# Mutating a nanobody against a Roseateles response regulator

The target is a response regulator transcription factor from unclassified Roseateles, or possibly one domain of it.

Target sequence: MTHGASPFTAREGDILDAIAHGLSCREIGAALGISESTVRKHRSNMLAKVGAHNAAGLVVVARLRGWLRQPQGPPGRSSALRA

Starting nanobody, numbered sequentially rather than by an antibody scheme: QVQLVESGGGLVQPGGSLRLSCAASGIDISDAFVGWYRQAPGKQRELVARSSSNGGTNYADSVKGRFTISRDNDKSTVYLQMNSLKPEDTAVYYCNILLYDGDEGAFDDSWGQGTQVTVSS

All structures and binding effects here are computed predictions, not experimental findings.

## Step 1: F33L and L98Y

What is the net effect on binding of F33L in the binder's CDR1 and L98Y in its CDR3? A predicted loss. Neither the start nor the variant docks reliably, so contacts cannot explain it. The start remains the parent sequence, the best design so far.

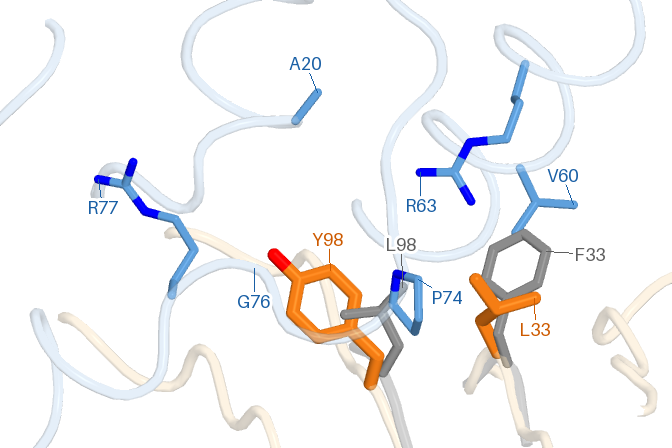
F33L and L98Y near target A20, V60 and R63, with old side chains gray and overlaid on the new pose, new ones orange and target residues blue. Only one of the repeated predictions is pictured each time, with dashes for its possible hydrogen bonds; the description keeps to bonds found in a majority of the models.

## Step 2: S53P

Does S53P in CDR2 enhance binding? No, it reduces predicted binding. Proline removes a hydroxyl and restricts the backbone, but without a dependable pose the cause is unknown.

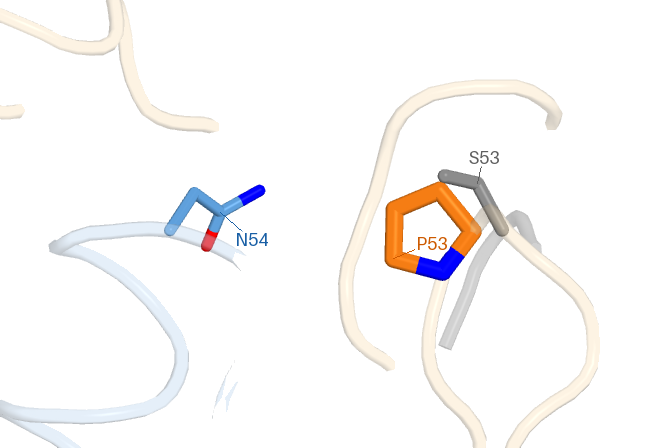
S53P near target N54, with the old binder overlaid on the new pose.

## Step 3: N58R and F107Y

After N58R in CDR2 and F107Y in CDR3, does binding go down? Yes, it is predicted to fall. The added charge and hydroxyl leave the binder's placement unresolved, and the parent sequence stays.

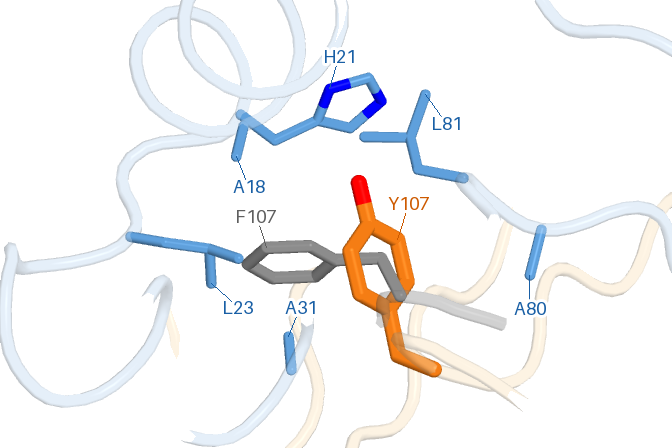
F107Y near target A18, H21 and L23, with the old binder overlaid on the new pose.

## Step 4: L98F and F107W

What is the net effect of L98F and F107W, both in CDR3? A large gain in predicted binding, making this the parent sequence.

A well-defined pose appears. Binder F98 rests against target A18, H21 and L23. Binder W107 lies against target A18, L23, A31 and Q70, hydrogen-bonds to the backbone of target D14, and bonds through its own backbone to Q70. The larger side chains plausibly cover this mostly nonpolar patch better, and tryptophan offers a ring NH that phenylalanine lacks. Neither mutation can be credited alone.

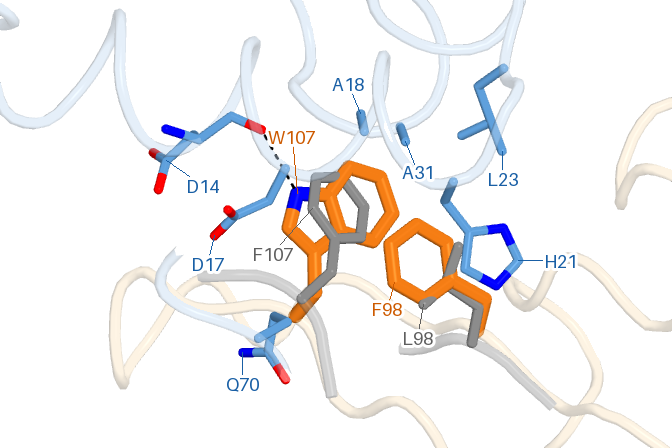
L98F and F107W with target D14, A18, H21, L23, A31 and Q70.

## Step 5: N54E and F98L

Does combining N54E in CDR2 with F98L in CDR3 enhance binding? No, predicted binding drops sharply, and the pose becomes uncertain. In the parent sequence, binder N54 only grazes target R26, whereas F98 covers target A18, H21 and L23. Losing the ring is the likelier cause, although the new charge may contribute.

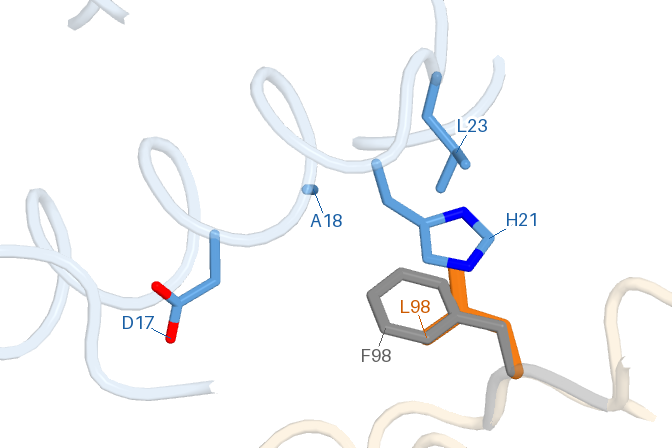
F98L overlaid on the parent pose, near target A18, H21 and L23.

## Step 6: N96E and F98G

After N96E and F98G in CDR3, does binding go down? Yes, steeply in the model, which no longer places the binder reliably. Binder N96 hydrogen-bonds to target H21, and glutamate replaces its neutral amide with a charge. Glycine removes the F98 side chain, which also meets H21. Either change could be responsible.

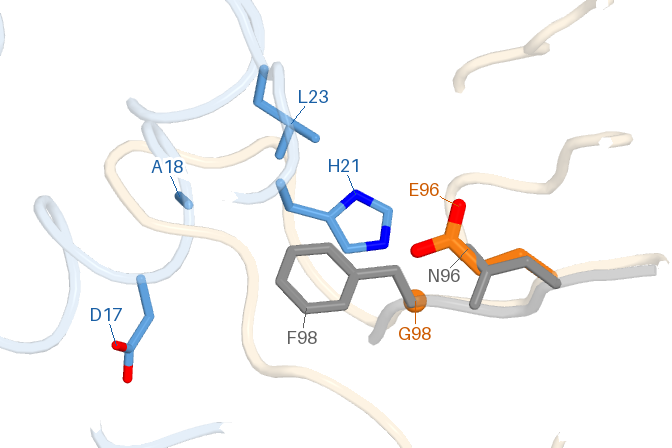
N96E and F98G overlaid on the parent pose, near target D17, A18, H21 and L23.

## Step 7: F98I and Y100T

What is the net effect of F98I and Y100T in CDR3? A large predicted loss, with no settled pose. Binder Y100 hydrogen-bonds to target D14 and leans on D14 and L32, a reach that threonine probably cannot match. Isoleucine keeps position 98 nonpolar but lacks the flat ring. The step 4 design remains the parent sequence.

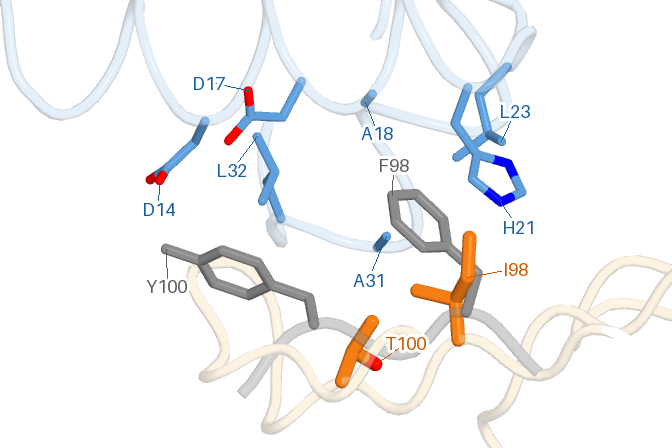
F98I and Y100T overlaid on the parent pose, near target D14, A18, H21 and L32.

## Step 8: F33I

Does F33I in CDR1 enhance binding? Yes, it enhances predicted binding and joins the parent sequence.

Isoleucine touches the same target residues as phenylalanine: L23, E27 and A31. The differences lie elsewhere, as binder W107 trades target L23 for L32 and binder D109 gains a hydrogen bond to target H21. The smaller side chain may let CDR3 settle more favorably.

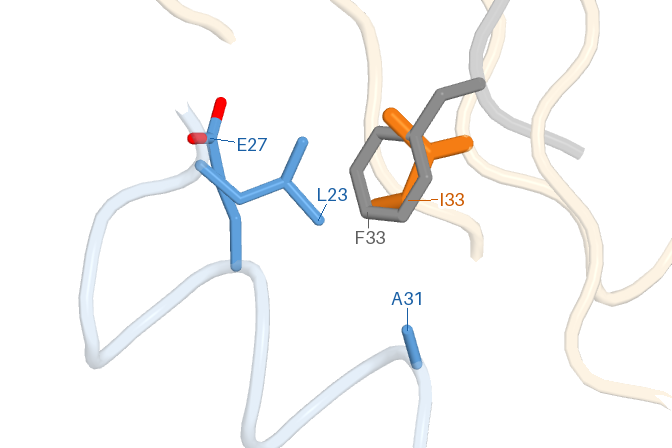
F33I with target L23, E27 and A31.

## Step 9: I33F and S53P

After I33F in CDR1 and S53P in CDR2, does binding go down? Yes, modelled binding falls.

Binder position 33 keeps its partners, but W107 moves back from target L32 to L23. Binder S53 brushes target A30, while P53 finds no lasting contact. A new hydrogen bond from binder S52 to target E27 apparently does not compensate. Undoing step 8 may explain the loss, and neither mutation is kept.

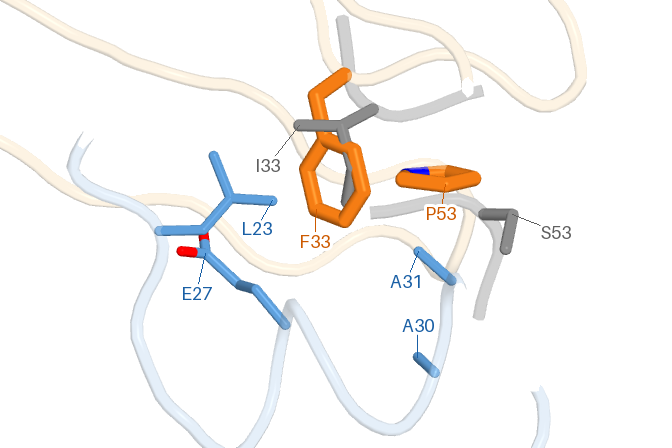
I33F and S53P with target L23, E27, A30 and A31.

## Step 10: W107K

What is the net effect of W107K in CDR3? A large loss of predicted binding, leaving no dependable pose. Binder W107 bonds to the backbone of target D14 and nestles against target D17, A18, A31 and L32. Lysine can donate hydrogen bonds too, but its slender, charged chain probably cannot replace the broad ring.

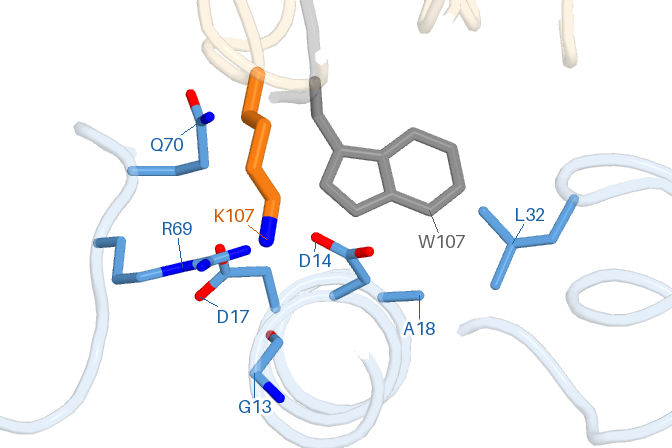
W107K overlaid on the parent pose, near target D14, D17, A18 and L32.

## Step 11: W107Y and D109Q

Do W107Y and D109Q in CDR3 enhance binding? No, they greatly reduce predicted binding, and docking becomes uncertain. Tyrosine is aromatic but smaller than tryptophan, and its hydroxyl may miss the backbone of target D14. Glutamine also replaces the aspartate that bonds to target H21, so the causes cannot be separated.

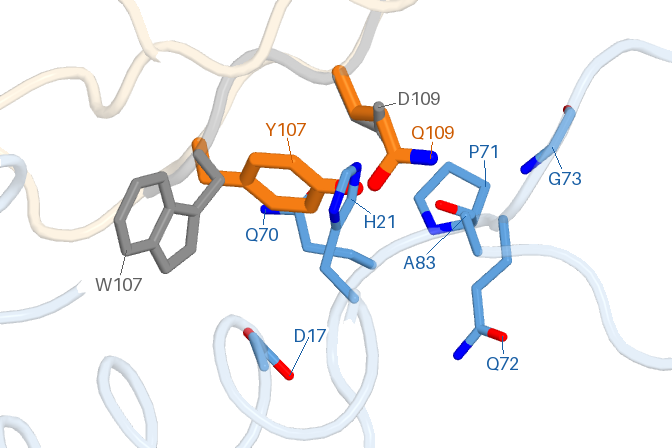
W107Y and D109Q overlaid on the parent pose, near target D17, H21 and Q70.

## Step 12: D109W

After D109W in CDR3, does binding go down? Yes, by a large predicted margin. Tryptophan presses against target H21 and Q70, replacing aspartate's hydrogen bond to H21. The binder shifts, its N96 loses the bond to H21, and its F98 leaves target A18. The bulk seems to displace useful contacts, and the step 8 design stays.

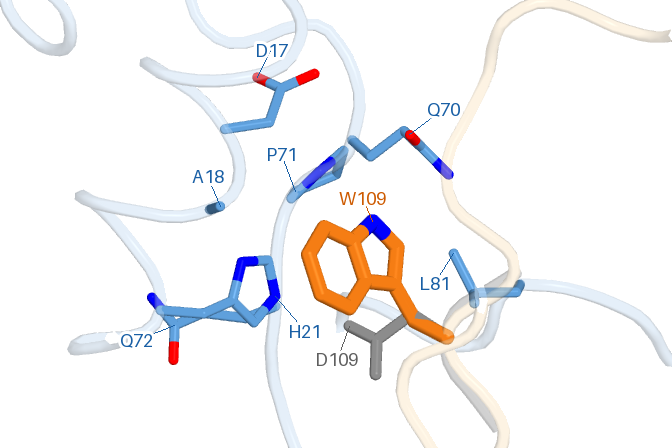
D109W with target A18, H21 and Q70.

## Step 13: D31T and S53P

What is the net effect of D31T in CDR1 and S53P in CDR2? A predicted gain, and both enter the parent sequence.

Binder D31 has no lasting contact, whereas T31 lightly touches target A31. Binder P53 now sits against target A30, which serine only grazes, and its nonpolar ring plausibly suits that alanine. Yet S53P features in the losses of steps 2 and 9, so any benefit seems to depend on context, and D31T may matter as much.

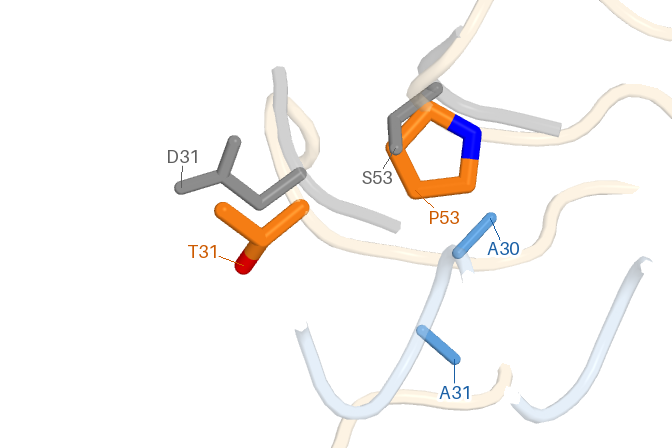
D31T and S53P with target A30 and A31.

## Step 14: A106L

Does A106L in CDR3 enhance binding? No, predicted binding is about the same. Alanine has no steady partner, while leucine reaches target R69, and binder R45 picks up target P74. These extra contacts appear to add little, and the parent sequence keeps A106.

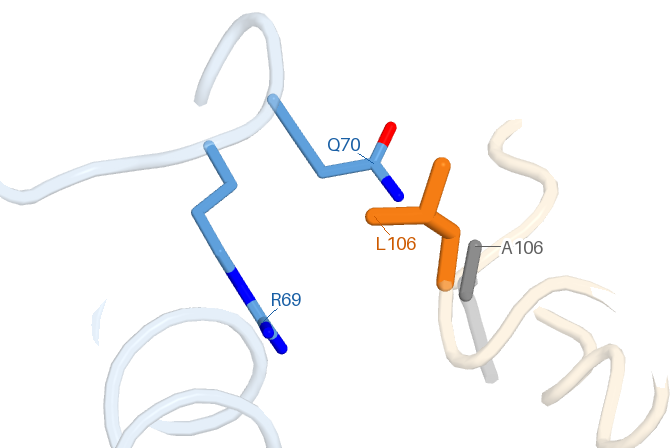
A106L with target R69 and Q70.

## Step 15: G105A

After G105A in CDR3, does binding go down? Yes, it is predicted to drop sharply. Binder G105 skims target D14 and R69, whereas alanine holds no contact and the pose shifts. Such faint contacts hardly explain so large a loss. The parent sequence is unchanged.

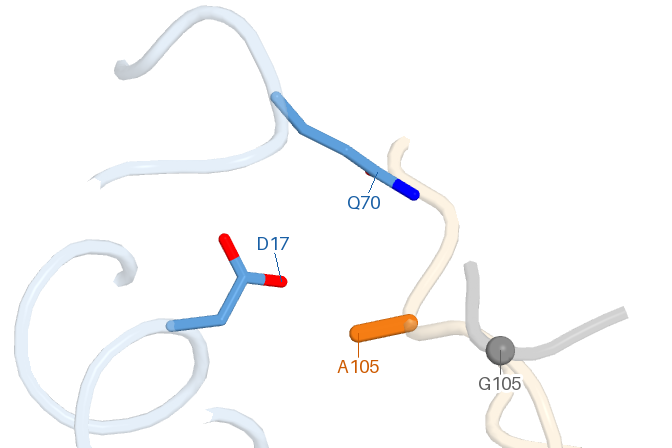
G105A near target D17 and Q70, with the old binder overlaid on the new pose.

## Step 16: L99K and G105A

What is the net effect of L99K and G105A in CDR3? Essentially none on predicted binding, so neither is kept.

Neither leucine nor lysine at binder position 99 steadily meets the target. Binder A105 skims target D14 and R69 as glycine does, and binder R50 gains contact with target E27. L99K appears to offset the cost of G105A, perhaps through loop shape, though the contacts do not show how.

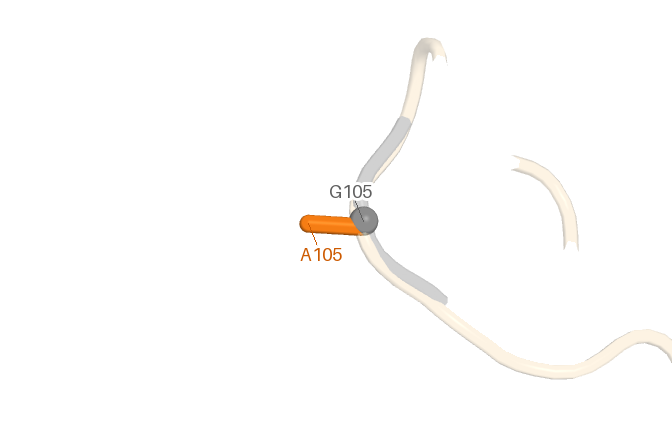
G105A, with the old binder overlaid on the new pose and no target residue close enough to draw.

## The resulting design

The best design comes from step 13 and carries D31T, F33I, S53P, L98F and F107W. It has a confidently modelled interface and is predicted to bind far better than the start.

Final sequence: QVQLVESGGGLVQPGGSLRLSCAASGIDISTAIVGWYRQAPGKQRELVARSSPNGGTNYADSVKGRFTISRDNDKSTVYLQMNSLKPEDTAVYYCNIFLYDGDEGAWDDSWGQGTQVTVSS

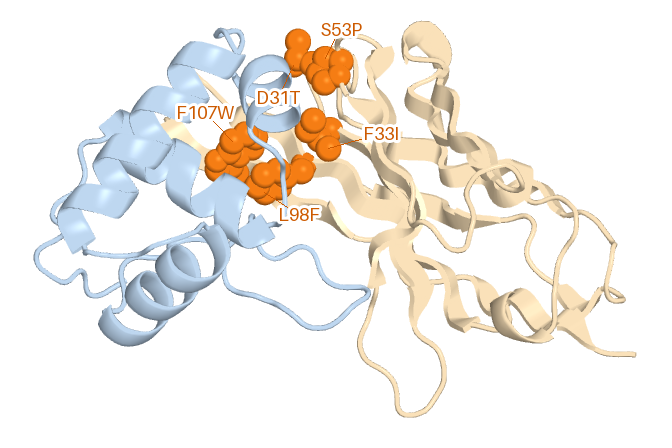
The final complex, with the target pale blue, the binder pale orange and side chains that differ from the start as orange spheres.

## What this target wants from a binder

The predictions favor an aromatic CDR3. Binder F98 covers target A18, H21 and L23, W107 spans target D17, A18, A31 and L32, and both W107 and Y100 hydrogen-bond to target D14. Around these rings, they favor compact nonpolar side chains: I33 against target L23, E27 and A31, and P53, alongside binder T31, against target A30.

Polar support comes from binder N96, bonded to target H21, and binder R50, which forms a salt bridge with target E27 and bonds to the backbone of target G22. Neither is tested alone.

The predictions disfavor lysine at binder position 107, tryptophan at 109, and alanine at 105 without L99K. Every variant that gives up F98 also fares much worse, although each carries a second mutation. Extra contact does not ensure a predicted gain, especially when it disturbs the interactions around target A18 and H21.